Target, the anti-sigma F factor antagonist from Bacillota: MDWETRTVDGVLVVRLNGEIDLNTCDVLRSELDRLLKLYNSPHLVLNLGDVTFVDSSGLGVILGRYRQLTEENRRLAIVGLQPQVKRAFELSGLLRVIRVYASEDEAIAGVSKEVTA

Starting design, a 93-residue minibinder: MSVFERLEEYAEEAEEALEEKNWDKASKVIFKFFDELIEFAEEKGLEELKEEAEFFIEYFSKYAEEADDKYAGEYEMMYDLVKIYLKRYKKYE

The site is a mostly helical surface where the target's hydrophobic Leu63, Leu91 and Val97 lie alongside Tyr66, small Ser92 and Gly93, and positively charged Arg67 and Arg96. The binder meets it with helices 3 and 4. Below, residues belong to the binder unless marked as the target's. All structures and binding effects are computed predictions, not experimental measurements.

## Design 1

Q: Tyr59 in helix 3 rests against target Leu91 and Ser92, while Lys62 and Gly73 make no lasting contact. What follows from Tyr59 to Lys, Lys62 to Glu and Gly73 to Asn?

A: The design is predicted to bind much more weakly than the start. No reliable complex emerges. A charge beside target Leu91 may be unfavorable, though any of the replacements could contribute.

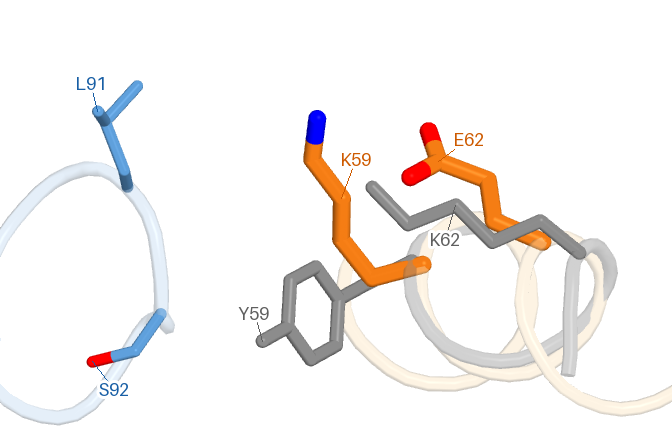
Tyr59 to Lys and Lys62 to Glu, overlaid on the starting pose near target Leu91 and Ser92, with old side chains gray, new ones orange and target residues blue. These views use one predicted model apiece and draw its polar contacts as dashes; the text counts only contacts that most of the models share.

## Design 2

Q: What about Tyr59 to Asp, with Glu51 to Asp and Tyr85 to Leu? Glu51 grazes target Arg96, and Tyr85 grazes target Arg96 and Val97.

A: Predicted binding is much weaker, and the binder's placement is uncertain. A carboxylate probably suits target Leu91 poorly, but its effect is not isolated.

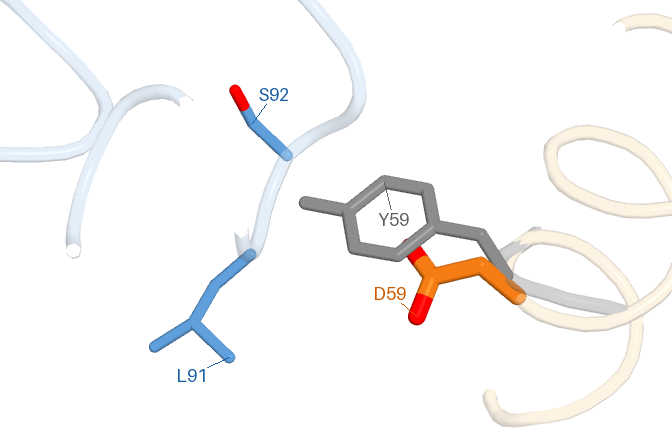
Tyr59 to Asp, overlaid on the starting pose beside target Leu91 and Ser92.

## Design 3

Q: Glu51 and Glu52, in helix 3, both brush target Arg96. How do Glu51 to Asp and Glu52 to Lys fare?

A: This design is predicted to bind far more weakly. There is no dependable structure to inspect, but a positive charge at 52 could repel the arginine.

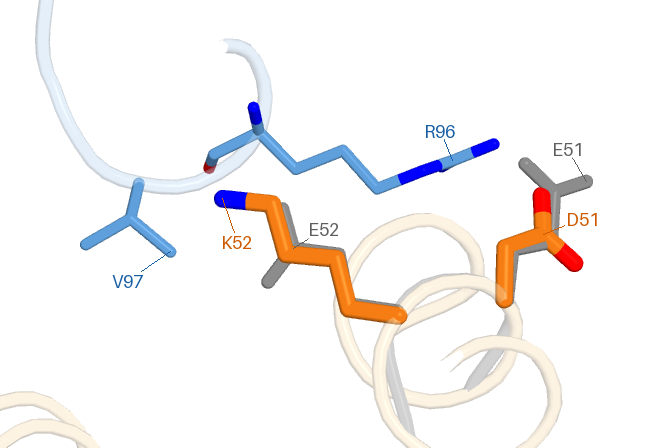
Glu52 to Lys and Glu51 to Asp, overlaid on the starting pose near target Arg96 and Val97.

## Design 4

Q: Ile84 in helix 4 nestles among target Leu63, Tyr66, Arg67 and Val97. What happens with Ile84 to Phe, plus Glu51 to Leu near target Arg96?

A: Predicted binding is far weaker, with no settled docking. The rigid ring may be too large for the space that isoleucine fills.

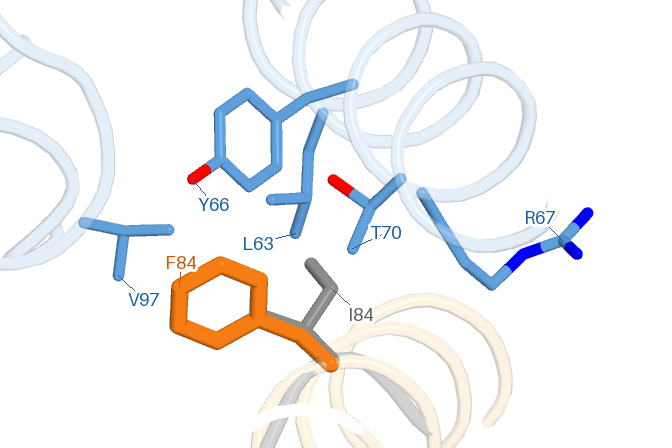
Ile84 to Phe, overlaid on the starting pose among target Leu63, Tyr66, Arg67 and Val97.

## Design 5

Q: Along helix 4, Met77 touches target Leu63, Leu81 touches target Leu63 and Val97, and Lys87 touches target Thr70. What do Met77 to Gln, Leu81 to Ala and Lys87 to Gln do?

A: They make predicted binding much weaker. The new contacts are uncertain, but polar glutamine and tiny alanine plausibly strip hydrophobic cover from target Leu63.

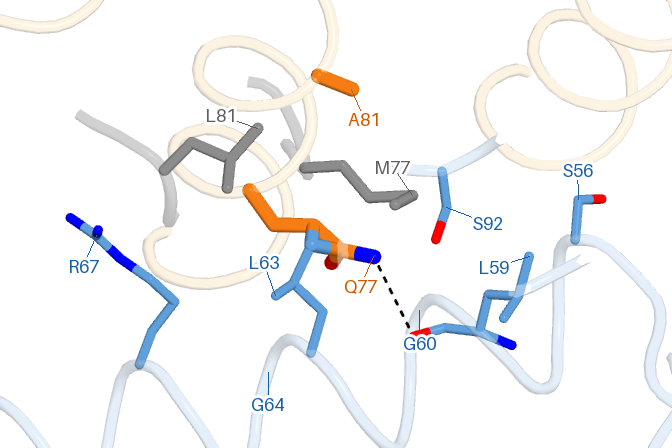
Met77 to Gln and Leu81 to Ala near target Leu59, Gly60 and Leu63.

## Design 6

Q: Lys83 lies against target Arg67, and Arg88 hydrogen-bonds to target Tyr66 and the backbone of target Val97. How do Lys83 to Val and Arg88 to His compare?

A: The pair is predicted to bind much more weakly, and no clear binding mode appears. Histidine is probably too short to reproduce arginine's hydrogen bonds, and valine may also lose packing.

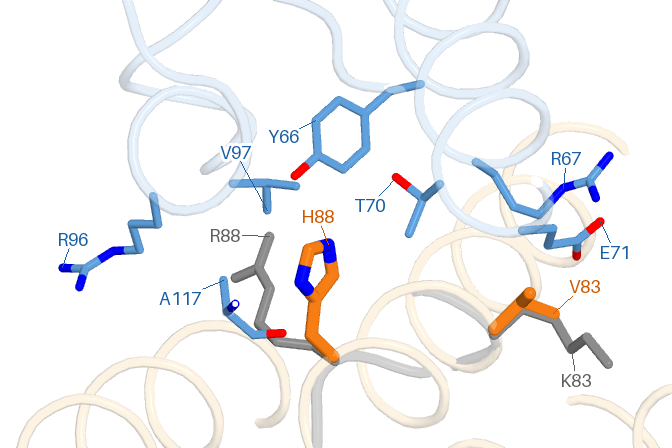
Arg88 to His and Lys83 to Val, overlaid on the starting pose near target Tyr66, Arg67 and Val97.

## Design 7

Q: In helix 3, Glu48 has no regular partner on the target and Glu52 only skims target Arg96. What comes of Glu48 to Lys and Glu52 to Asp?

A: Predicted binding is much stronger, and this becomes the current lead. Asp52 packs against target Arg96 and forms a salt bridge with it. Phe56 also gains contact with that arginine, and Tyr85 with target Val97. The shorter acid seems to position its charge better. Lys48 puts a like charge near the arginine, so its contribution is unclear.

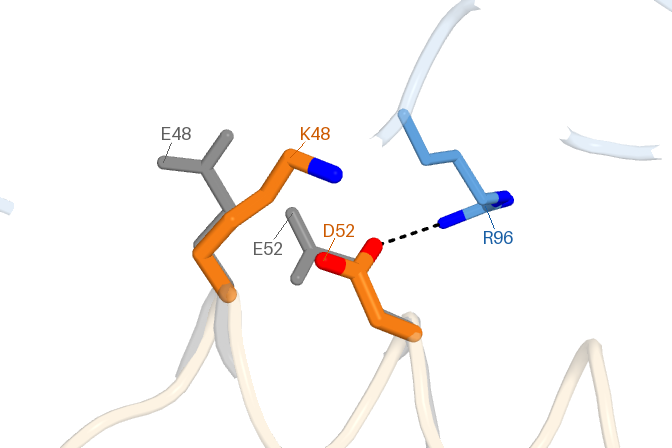
Glu52 to Asp and Glu48 to Lys around target Arg96.

## Design 8

Q: Phe55 covers target Ser92, Gly93 and Arg96, Tyr59 meets target Ser92, and Ile84 keeps its place by target Leu63 and Tyr66. What of Phe55 to Tyr, Tyr59 to Leu and Ile84 to Tyr?

A: The design is predicted to bind far more weakly than the current lead. Its orientation is unresolved, but crowding by a ring at 84 would agree with design 4.

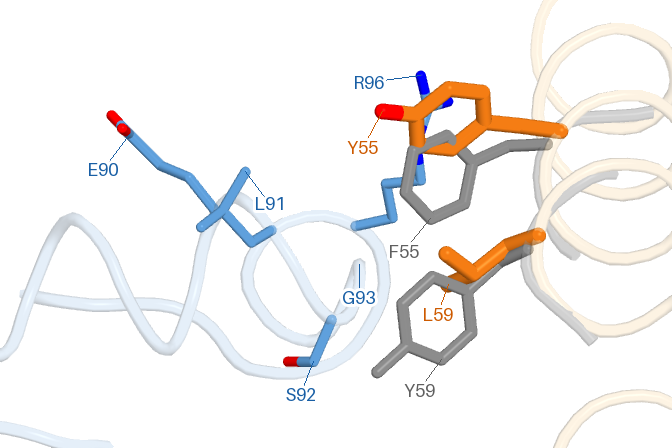
Phe55 to Tyr and Tyr59 to Leu, overlaid on the earlier pose near target Leu91, Ser92, Gly93 and Arg96.

## Design 9

Q: Lys87 now touches target Thr70 and hydrogen-bonds to target Asn73. What if Lys87 to His accompanies Phe55 to Lys, over target Ser92, Gly93 and Arg96?

A: Predicted binding is much weaker. Lys55 keeps target Gly93 and Arg96 but loses Ser92. Phe56 leaves target Arg96, although Lys48 gains a hydrogen bond to its backbone. His87 retains the old contacts and adds a hydrogen bond to the backbone of target Thr70, so the likelier cause is trading a ring for a positive charge beside the arginine.

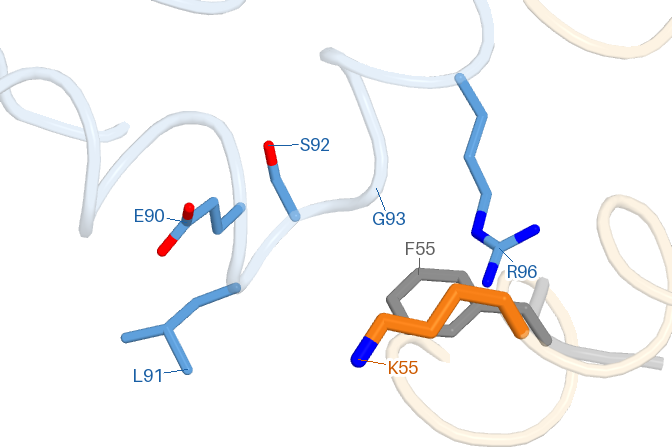
Phe55 to Lys beside target Ser92, Gly93 and Arg96.

## Design 10

Q: Leu81 and Ile84 both press on target Leu63, with Ile84 also reaching target Tyr66, Arg67 and Val97. How do Leu81 to Ile and Ile84 to Tyr turn out?

A: The design is predicted to bind much more weakly and cannot be placed reliably. Bulk at 84 is again a suspect, though branching near the backbone at 81 could matter too.

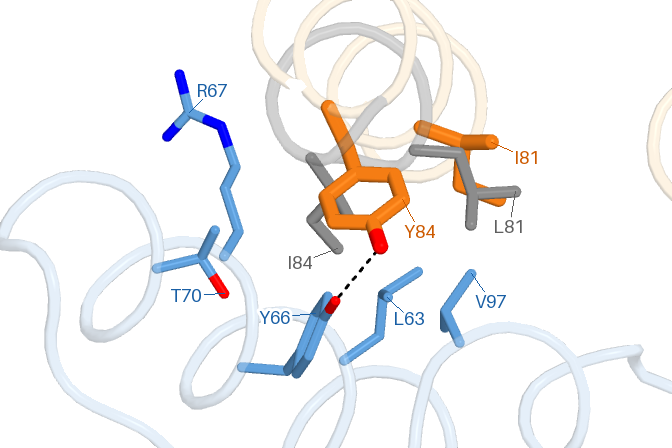
Ile84 to Tyr and Leu81 to Ile among target Leu63, Tyr66, Arg67 and Val97.

## Design 11

Q: What happens with Ile84 to Leu in that same niche, together with Phe55 to Gln over target Ser92, Gly93 and Arg96?

A: Predicted binding is far weaker, with no trustworthy arrangement. Leucine matches isoleucine in size, so its different shape or the loss of the flat ring at 55 may be responsible.

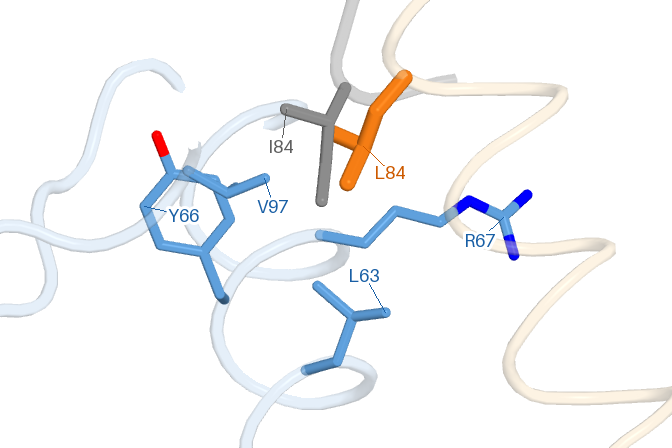
Ile84 to Leu among target Leu63, Tyr66, Arg67 and Val97.

## Design 12

Q: Phe56 contacts target Gly93, Arg96 and Val97, Met77 contacts target Gly60 and Leu63, and Leu81 shares that leucine. What follows from Phe56 to His, Met77 to Ser and Leu81 to Val?

A: Much weaker binding is predicted. The structure is uncertain, but as in design 5, smaller or more polar residues at 77 and 81 probably leave target Leu63 exposed.

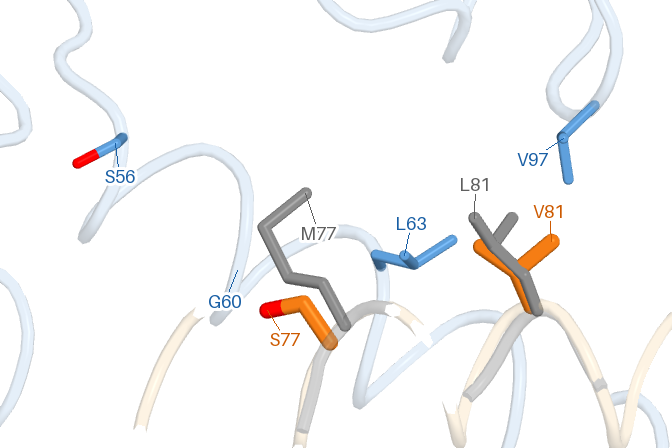
Met77 to Ser and Leu81 to Val, overlaid on the earlier pose near target Gly60, Leu63 and Val97.

## Design 13

Q: Gly73 in helix 4 makes no consistent contact, while Lys87 meets target Thr70 and Asn73. What do Gly73 to Ala and Lys87 to His bring?

A: The design is predicted to bind more tightly and becomes the current lead. His87 keeps both partners, hydrogen-bonds to the backbone of target Thr70 and reaches target Glu71. Ala73 grazes target Ser56 and Ser57, and Glu74 gains a hydrogen bond to target Ser56. Alanine may steady the helix while histidine adds contact, but their shares cannot be separated.

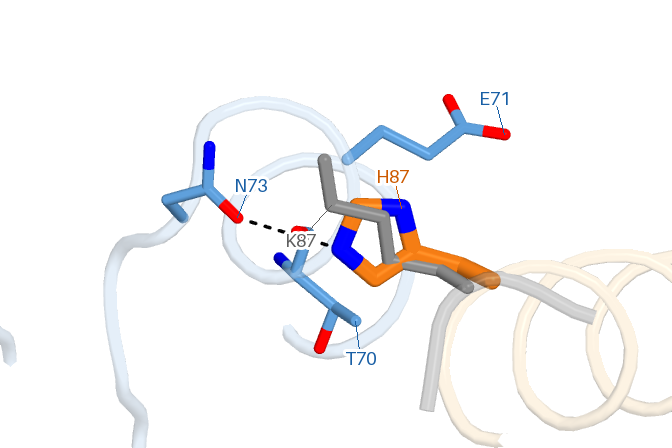
Lys87 to His beside target Thr70, Glu71 and Asn73.

## Design 14

Q: With Glu74 bonded to target Ser56 and Leu81 against target Leu63, how do Glu74 to Ile and Leu81 to Ala fare?

A: Predicted binding is much weaker, and no convincing complex forms. Isoleucine's side chain cannot hydrogen-bond and alanine offers little packing surface, so both may contribute.

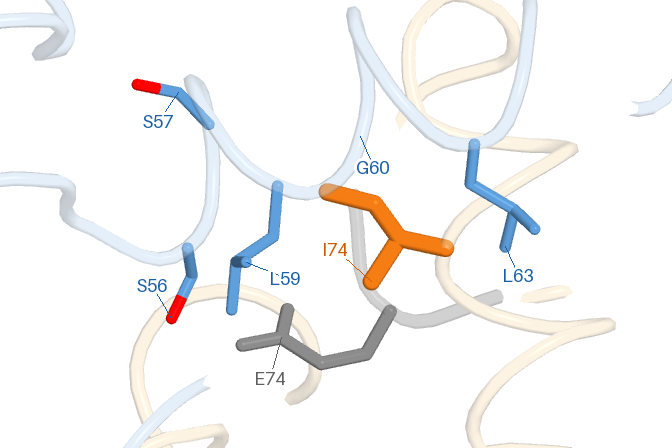
Glu74 to Ile near target Ser56, Ser57 and Gly60.

## Design 15

Q: Phe56 now lies on target Gly93 and Arg96, and Tyr59 on target Leu91 and Ser92. What about Phe56 to Leu and Tyr59 to Gln?

A: Predicted binding is about unchanged, and the current lead stays. Leu56 only brushes target Ser92 and Gly93, and Gln59 target Leu91. Phe55 loses target Ser92, and His87 its bond to target Asn73. New packing may compensate: Phe60 meets target Ser92, while Ala73 and Met77 meet target Ser56.

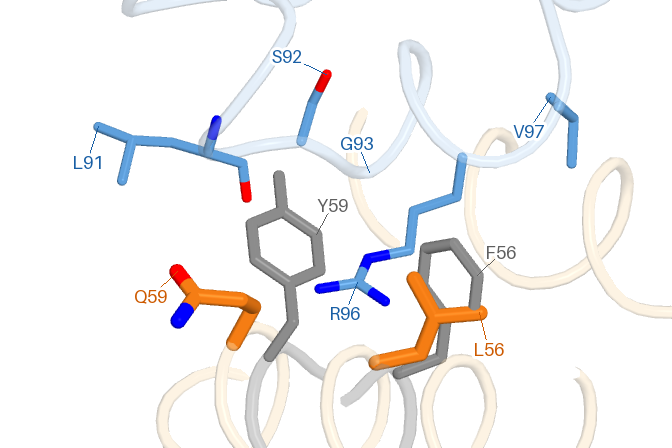
Phe56 to Leu and Tyr59 to Gln near target Leu91, Ser92, Gly93 and Arg96.

## Design 16

Q: Leu81 touches target Leu63, while Phe60 and Leu86 have no stable contact. What results from Phe60 to Tyr, Leu81 to Phe and Leu86 to Ile?

A: Predicted binding is stronger, and all three are kept. Phe81 spans target Leu63, Gly93, Leu94 and Val97, and Tyr60 hydrogen-bonds to the backbone of target Ser92. Ile86 stays out of contact. Ala73 settles against target Ser56 and Arg88 against target Val97, while Lys48 again nears target Arg96. Fuller hydrophobic packing and the new hydrogen bond are plausible causes, though neither is tested alone.

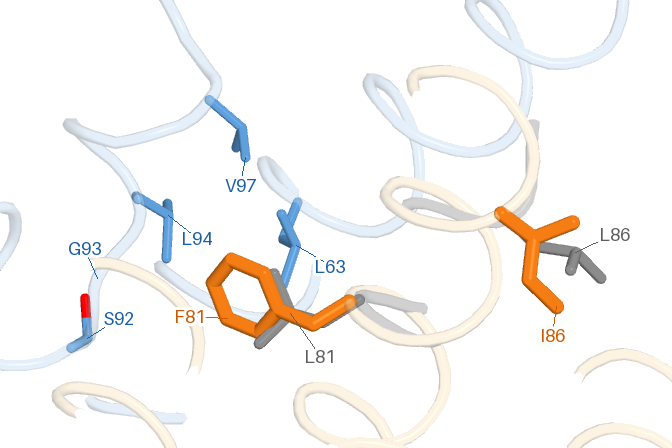
Leu81 to Phe and Leu86 to Ile, with target Leu63, Gly93, Leu94 and Val97.

## What the predictions favor

The best overall is design 16, predicted to bind much more tightly than the start: MSVFERLEEYAEEAEEALEEKNWDKASKVIFKFFDELIEFAEEKGLEKLKEDAEFFIEYYSKYAEEADDKYAAEYEMMYDFVKIYIHRYKKYE

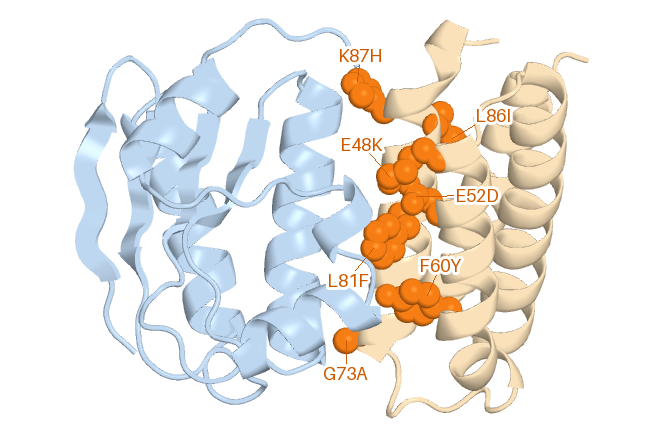
The final complex, with the target pale blue, the binder pale orange and side chains that differ from the start as orange spheres.

Because replacements always come in groups, preferences at single positions are inferences. On helix 4, the predictions favor hydrophobic cover for target Leu63: methionine at 77, phenylalanine at 81 and isoleucine at 84. Polar partners surround it, with Glu74 at target Ser56, Asp80 salt-bridged to target Arg67, His87 at target Thr70 and Asn73, and Arg88 at target Tyr66 and Val97. Alanine suits position 73.

On helix 3, they favor a short acid at 52 for target Arg96, phenylalanine at 55 over target Gly93, and tyrosine at 60 for the backbone of target Ser92. The rings at 56 and 59 appear dispensable.

The predictions argue against a positive charge at 52, lysine or glutamine at 55, either charge at 59, polar residues at 77, small or beta-branched residues at 81, aromatic rings at 84 and a shorter side chain at 88.